Designing a nanobody against HlyU

The target is the transcriptional activator HlyU from Phreatobacter stygius: MSFLKSLFGRRAASEEAKAPDPAHALEYKGFVIRATPFKNEGQFQTAGSIEKEIDGVRQEHKFLRADRHASFEDAVTFSLSKGRQIIDEQGDRVFR

The starting nanobody, numbered sequentially like the target, is: EVQLVESGGGLVQAGGSLRLSCVASGISISNKLFAWYRQPPGNERDWVATIYEDTTNYADSVKGRFTVSRDNAKNTLYLQMNSLEPEDTATYYCWDIPNKIWGQGTLVTVSS

Backbone model:
């Protein structure tokens, strides 16, 4: 099973408004970054996850930032950029 | 006004290759999140690939066979499709994720 498929199979997403969209995920240095910004007081808050399978075990680090954006695209783009930055700084240590 | 125009589709035999183009106007592709989707006949649109700067992601069904790239100077997104199979038959769309803008699509038919 692909790493992305296992993530999308965790919820009854077809009945929720915001199933994780695979189009908002990137593979980077062996990790998967997933942007999941959410609407907060008329703006979109930066949020996402960083995931990797290590020794057959799925590891996950969720992140949230105070940055808020007027547009959804800006929030998705910024969340992906932050995910890459966290991976560049911490690598596998992000899971500790 | 943002417009996306796909081209390069056609009839190809299984095992063949095609390169699709998506020309954007009214928006720069250079720092934007774009995707390719496809809609097989009688089915819903399926995600194919995403690109943000030089970072990409692919659906499992196309990984290793399809490659997304872009030419920022021409404001054009590409989808290189190799080792095509009949199940790749679909109308292919490029998609500006934040503005929810589709083009008219380009039909790819893969014959066995």
């Amino acid at each position: 099973m692909s790493f992305l498929k296992s993530l999308f199979g965790r919820r009854a997403a077809s009945e929720e408004a915001k199933a994780p969209d695979p189009a908002h995920a990137l593979e980077y240095k062996g990790f998967v970054i997933r942007a999941t910004p959410f609407k907060n007081e008329g703006q979109f808050q930066t949020a996402g996850s960083i995931e990797k399978e290590i020794d057959g075990v799925r590891q996950e680090h969720k992140f949230l930032r105070a940055d808020r954006h007027a547009s959804f695209e800006d929030a998705v783009t910024f969340s992906l950029s932050k995910g890459r930055q966290i991976i560049d700084e911490q690598g596998d240590r992000v899971f500790r | 006004e943002v417009q996306l125009v796909e081209s390069g589709g056609g009839l190809v035999q299984a095992g063949g290759s095609l390169r699709l183009s998506c020309v954007a106007s009214g928006i720069s592709i250079s720092n934007k999140l774009f995707a390719w989707y496809r809609q097989p006949p009688g089915n819903e649109r399926d995600w194919v690939a995403t690109i943000y700067e030089d970072t990409t992601n692919y659906a499992d069904s196309v990984k290793g066979r399809f490659t997304v790239s872009r030419d920022n100077a021409k404001n054009t997104l590409y989808l290189q499709m190799n080792s095509l199979e009949p199940e790749d038959t679909a109308t292919y769309y490029c998609w500006d994720i934040p503005n929810k803008i589709w083009g008219q699509g380009t039909l790819v038919t893969v014959s066995s």

All structures and binding effects here are computed, not measured.

Does swapping A to V at position 35 make the nanobody a stronger binder? No, it is predicted to be weaker. This CDR1 alanine only grazes target A23, and the valine variant finds no reliable binding position. There may be little room for a branched side chain.

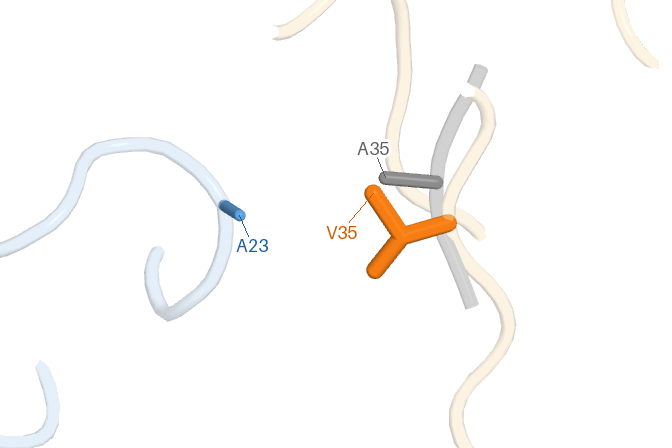
A to V at position 35 near target A23, with the old side chain gray, the new one orange and the target blue. Here and below, any dashes link polar atoms that lie close in one sampled model; the text follows the consensus of the predictions, so the two can differ.

What would you expect T to Y at position 50, with E to D at position 53, to do to binding? They probably weaken it, by prediction. In CDR2, T50 rests against target A23 and hydrogen-bonds to its backbone, while E53 forms a salt bridge with target R84. The variant's placement is uncertain, and either tyrosine's bulk or aspartate's shorter reach could be responsible.

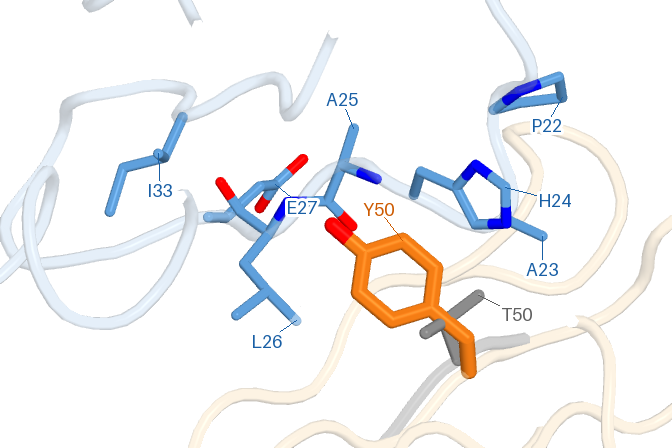
T to Y at position 50, laid onto the earlier pose, with target P22 to E27 and I33.

Suppose we swap T to R at position 56: is that an upgrade? No, it is a predicted downgrade, with no dependable pose. T56 in CDR2 hydrogen-bonds to target E27 backbone to backbone. Arginine could do the same, so the contacts leave the loss unexplained.

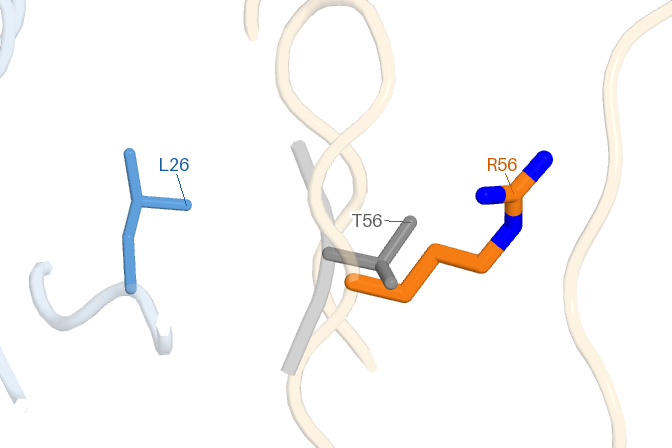
T to R at position 56, beside target L26.

Is T to L at position 55 better, worse or a tie? Far better, the prediction says, and this variant becomes the incumbent, the design to beat. T55 in CDR2 touches target L26 and Y28 and hydrogen-bonds to R84. Leucine gives up that bond but lies against all three, and binder D54 gains a salt bridge with R84. A larger nonpolar side chain likely suits this greasy patch on the target's strands.

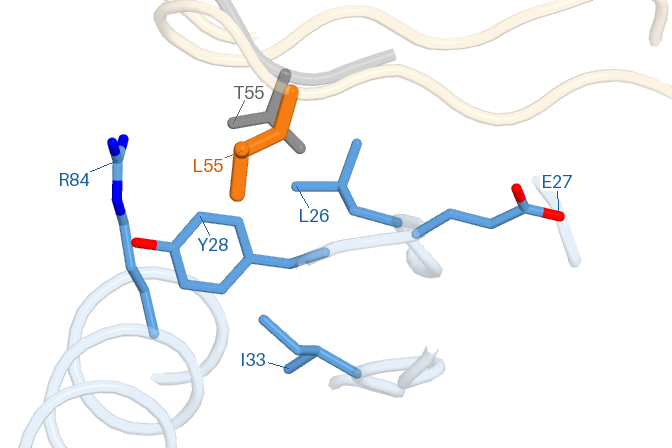
T to L at position 55, with target L26, E27, Y28, I33 and R84.

What does N to G at position 57 do to affinity? It raises predicted affinity, and the swap is kept. N57 in CDR2 lies against target A25 and L26 and hydrogen-bonds to the A25 backbone, whereas glycine hardly reaches either. Yet binder L55 now meets target I33, and D54 meets Y28. Glycine's small size and flexibility may let the neighbouring residues settle in.

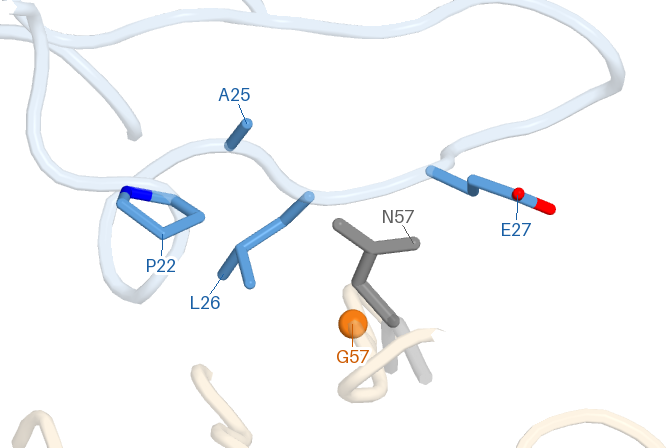
N to G at position 57, with target P22, A25, L26 and E27.

Does G to P at position 57 give a stronger binder? No, a far weaker one is predicted. Glycine's light contact with target A25 and L26 gives way to an uncertain pose. Proline restricts the backbone and lacks an amide hydrogen, which could disrupt the pairing of nearby binder T56 with the target strand.

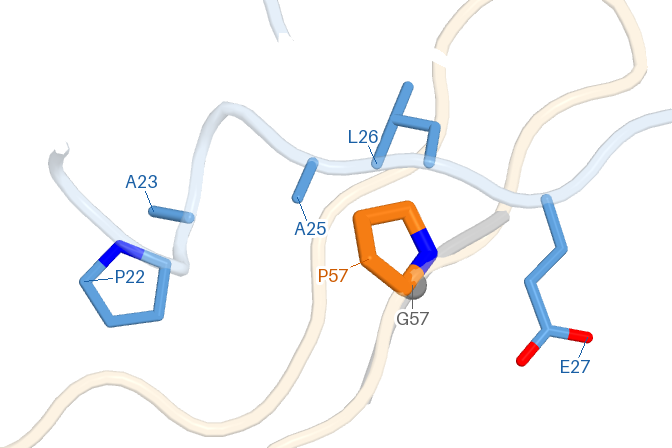
G to P at position 57, laid onto the earlier pose, with target P22, A23, A25, L26 and E27.

What would you expect from Y to F at position 52? Probably nothing: computed binding is about the same, so the incumbent stays. Both rings at this CDR2 position sit against T77, L80 and S81 on the target's helix, suggesting that the hydroxyl adds little here.

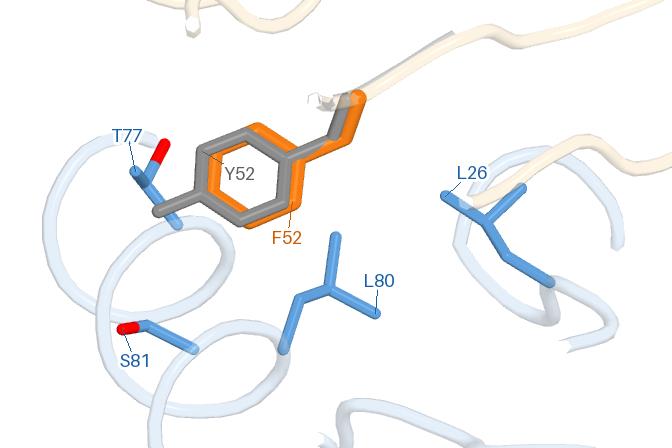
Y to F at position 52, with target L26, T77, L80 and S81.

Suppose K to H goes in at position 32: does binding improve? No, it is a predicted wash, and lysine stays. This CDR1 residue forms a salt bridge with target E73 in the starting design, but has no persistent contact in the incumbent. Histidine has none either.

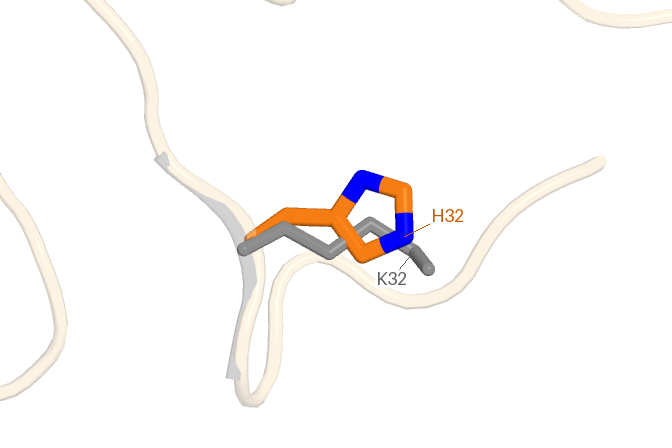
K to H at position 32, with the old binder laid onto the new pose and no target residue close enough to draw.

How would you rate Y to S at position 52 with T to R at position 56: better, worse or tied? Far worse, as modelled. Serine only brushes target L26, T77 and L80, and binder L33 loses L80, while R56 keeps the backbone bond to target E27. Removing the ring plausibly leaves a gap against the helix, but the arginine swap is unfavorable alone, so the blame cannot be divided.

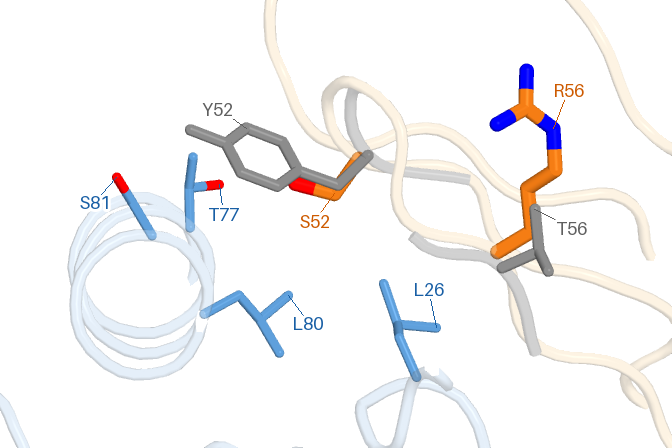
Y to S at position 52 and T to R at position 56, with target L26, T77, L80 and S81.

What do D to W at position 54 and T to K at position 56 do to affinity? They are predicted to lower it. Tryptophan keeps this CDR2 position's contact with target Y28 but forfeits the salt bridge with R84, and K56 retains the backbone bond to E27. The lost charge pair may matter, though this is also another losing variant with a long positive side chain at 56.

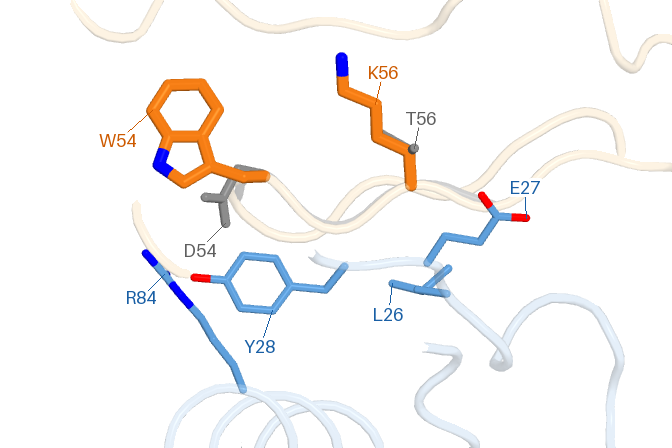
D to W at position 54 and T to K at position 56, with target L26, E27, Y28 and R84.

Is the variant with L to Y at position 33 a stronger binder? No, it is modelled as far weaker. L33 in CDR1 nestles against V76 and L80 of the target's helix, and the tyrosine variant cannot be placed with confidence. The ring may be too large for the space.

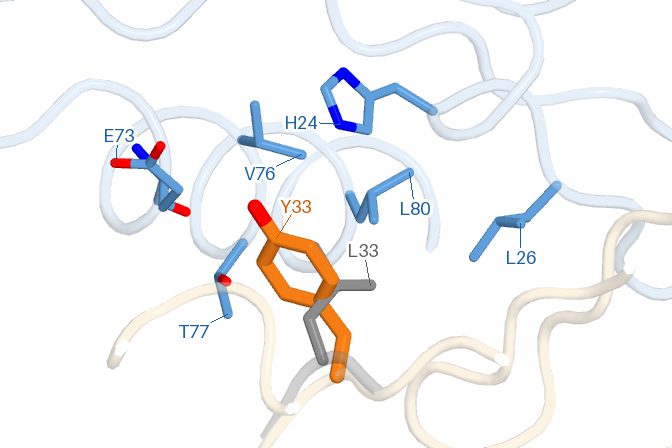
L to Y at position 33, laid onto the earlier pose, with target H24, L26, E73, V76, T77 and L80.

What would you expect L to D at position 55 to do? It is predicted to weaken binding greatly. Aspartate still touches target L26 and Y28 and even forms a salt bridge with R84, but loses leucine's contact with I33. The charge pair apparently cannot repay the cost of putting a carboxylate into a nonpolar patch.

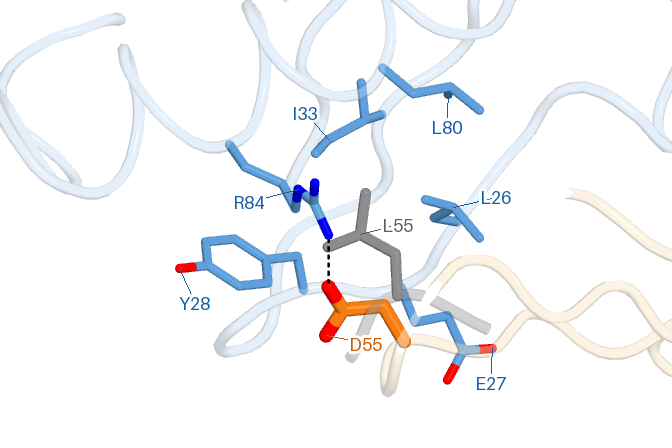
L to D at position 55, with target L26, E27, Y28, I33, L80 and R84.

Suppose we swap P to K at position 98: would that be an upgrade? Yes, a predicted upgrade, and it makes a new incumbent. The CDR3 proline only skims target E73, D74 and T77. Lysine reaches D74 and forms a salt bridge, so its positive charge likely suits this acidic end of the helix.

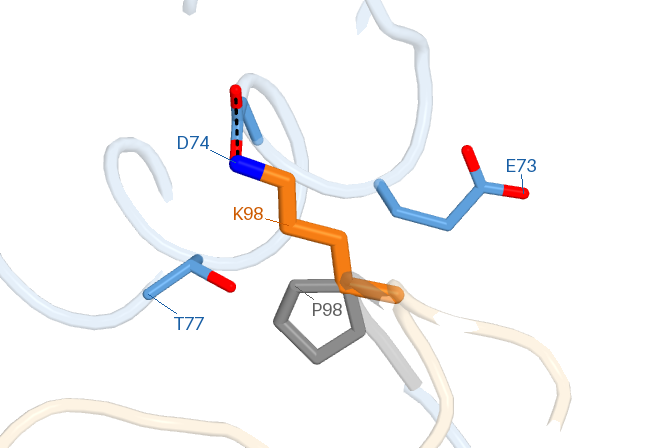
P to K at position 98, with target E73, D74 and T77.

Are I to L at position 97 and N to T at position 99 together better, worse or a tie? A computed tie, so neither is kept. In CDR3, leucine adds target V76 to isoleucine's contact with E73, while neither residue at 99 holds a lasting contact. Binder L33 meanwhile loses V76 and L80, which may offset the gain.

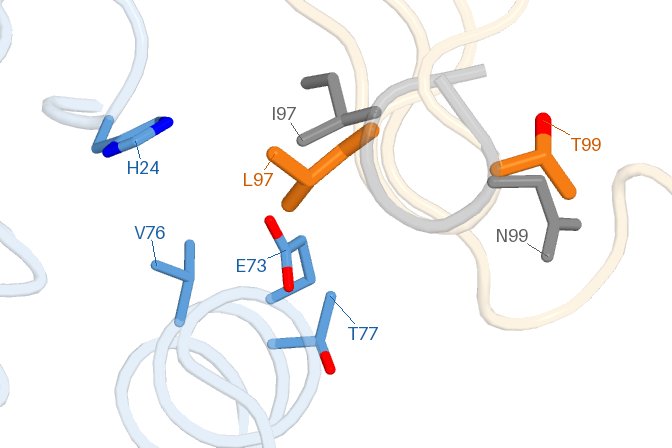
I to L at position 97 and N to T at position 99, with target H24, E73, V76 and T77.

What do E to L at position 53 and I to L at position 97 do to affinity? They raise it in the prediction, and both join the incumbent. E53 has by now no stable contact, and its replacement lightly touches target S81 and R84. L97 again adds V76, binder L33 shifts from V76 and L80 to T77, and Y52 hydrogen-bonds to S81 and the T77 backbone. The previous tie also includes L97, which hints that L53 helps, but neither swap is tested alone.

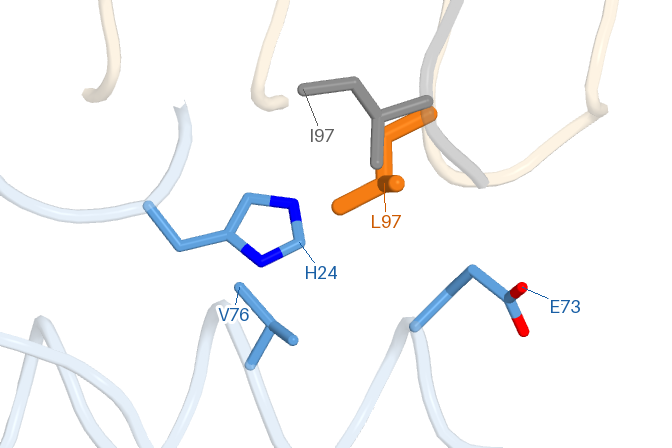
I to L at position 97, with the old binder laid onto the new pose, near target H24, E73 and V76.

Does L to T at position 33 make a stronger binder? No, it is predicted to bind about as well, and leucine stays. Threonine replaces a nonpolar contact with target T77 by a hydrogen bond, while binder Y52 loses its bonds to T77 and S81. The changes seem to balance, and this position appears to tolerate a smaller side chain.

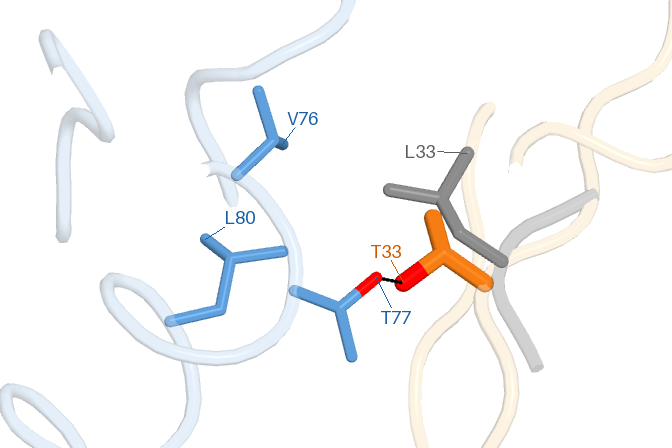
L to T at position 33, with target V76, T77 and L80.

The best design, predicted to bind far better than the start, carries L53, L55, G57, L97 and K98: EVQLVESGGGLVQAGGSLRLSCVASGISISNKLFAWYRQPPGNERDWVATIYLDLTGYADSVKGRFTVSRDNAKNTLYLQMNSLEPEDTATYYCWDLKNKIWGQGTLVTVSS

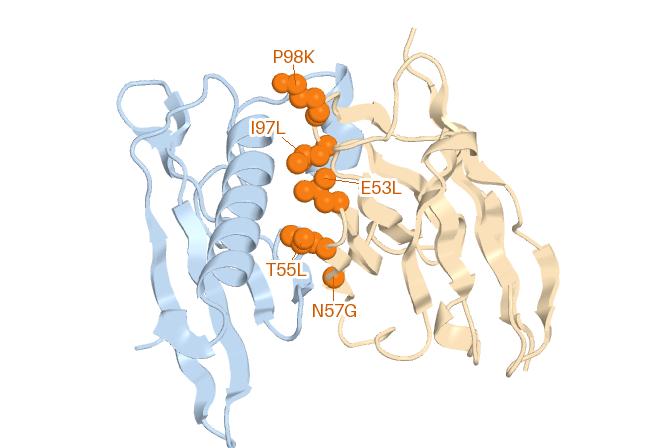
The final complex, with the target pale blue, the binder pale orange and the changed side chains as orange spheres.

Along the target's strands, the predictions favor leucine at binder position 55, covering target L26, Y28 and I33 and reaching L80 and R84 on the helix. They favor keeping D54 paired with target R84, T56 bonded to the E27 backbone, and a flexible glycine at 57. Binder T50 and framework W47 hold the target loop at P22 and A23.

Along the helix, they favor an aromatic ring at binder position 52 against target T77 and L80, a modest side chain at 33, and lysine at 98 for D74, with binder K100 pairing with target E73. The leucines at 53 and 97 are supported only as a pair.

The predictions argue against aspartate at binder position 55, proline at 57, tyrosine at 33, valine at 35 and arginine at 56. Tyrosine at 50, serine at 52, aspartate at 53, tryptophan at 54 and lysine at 56 are also suspect, though each appears only alongside another swap.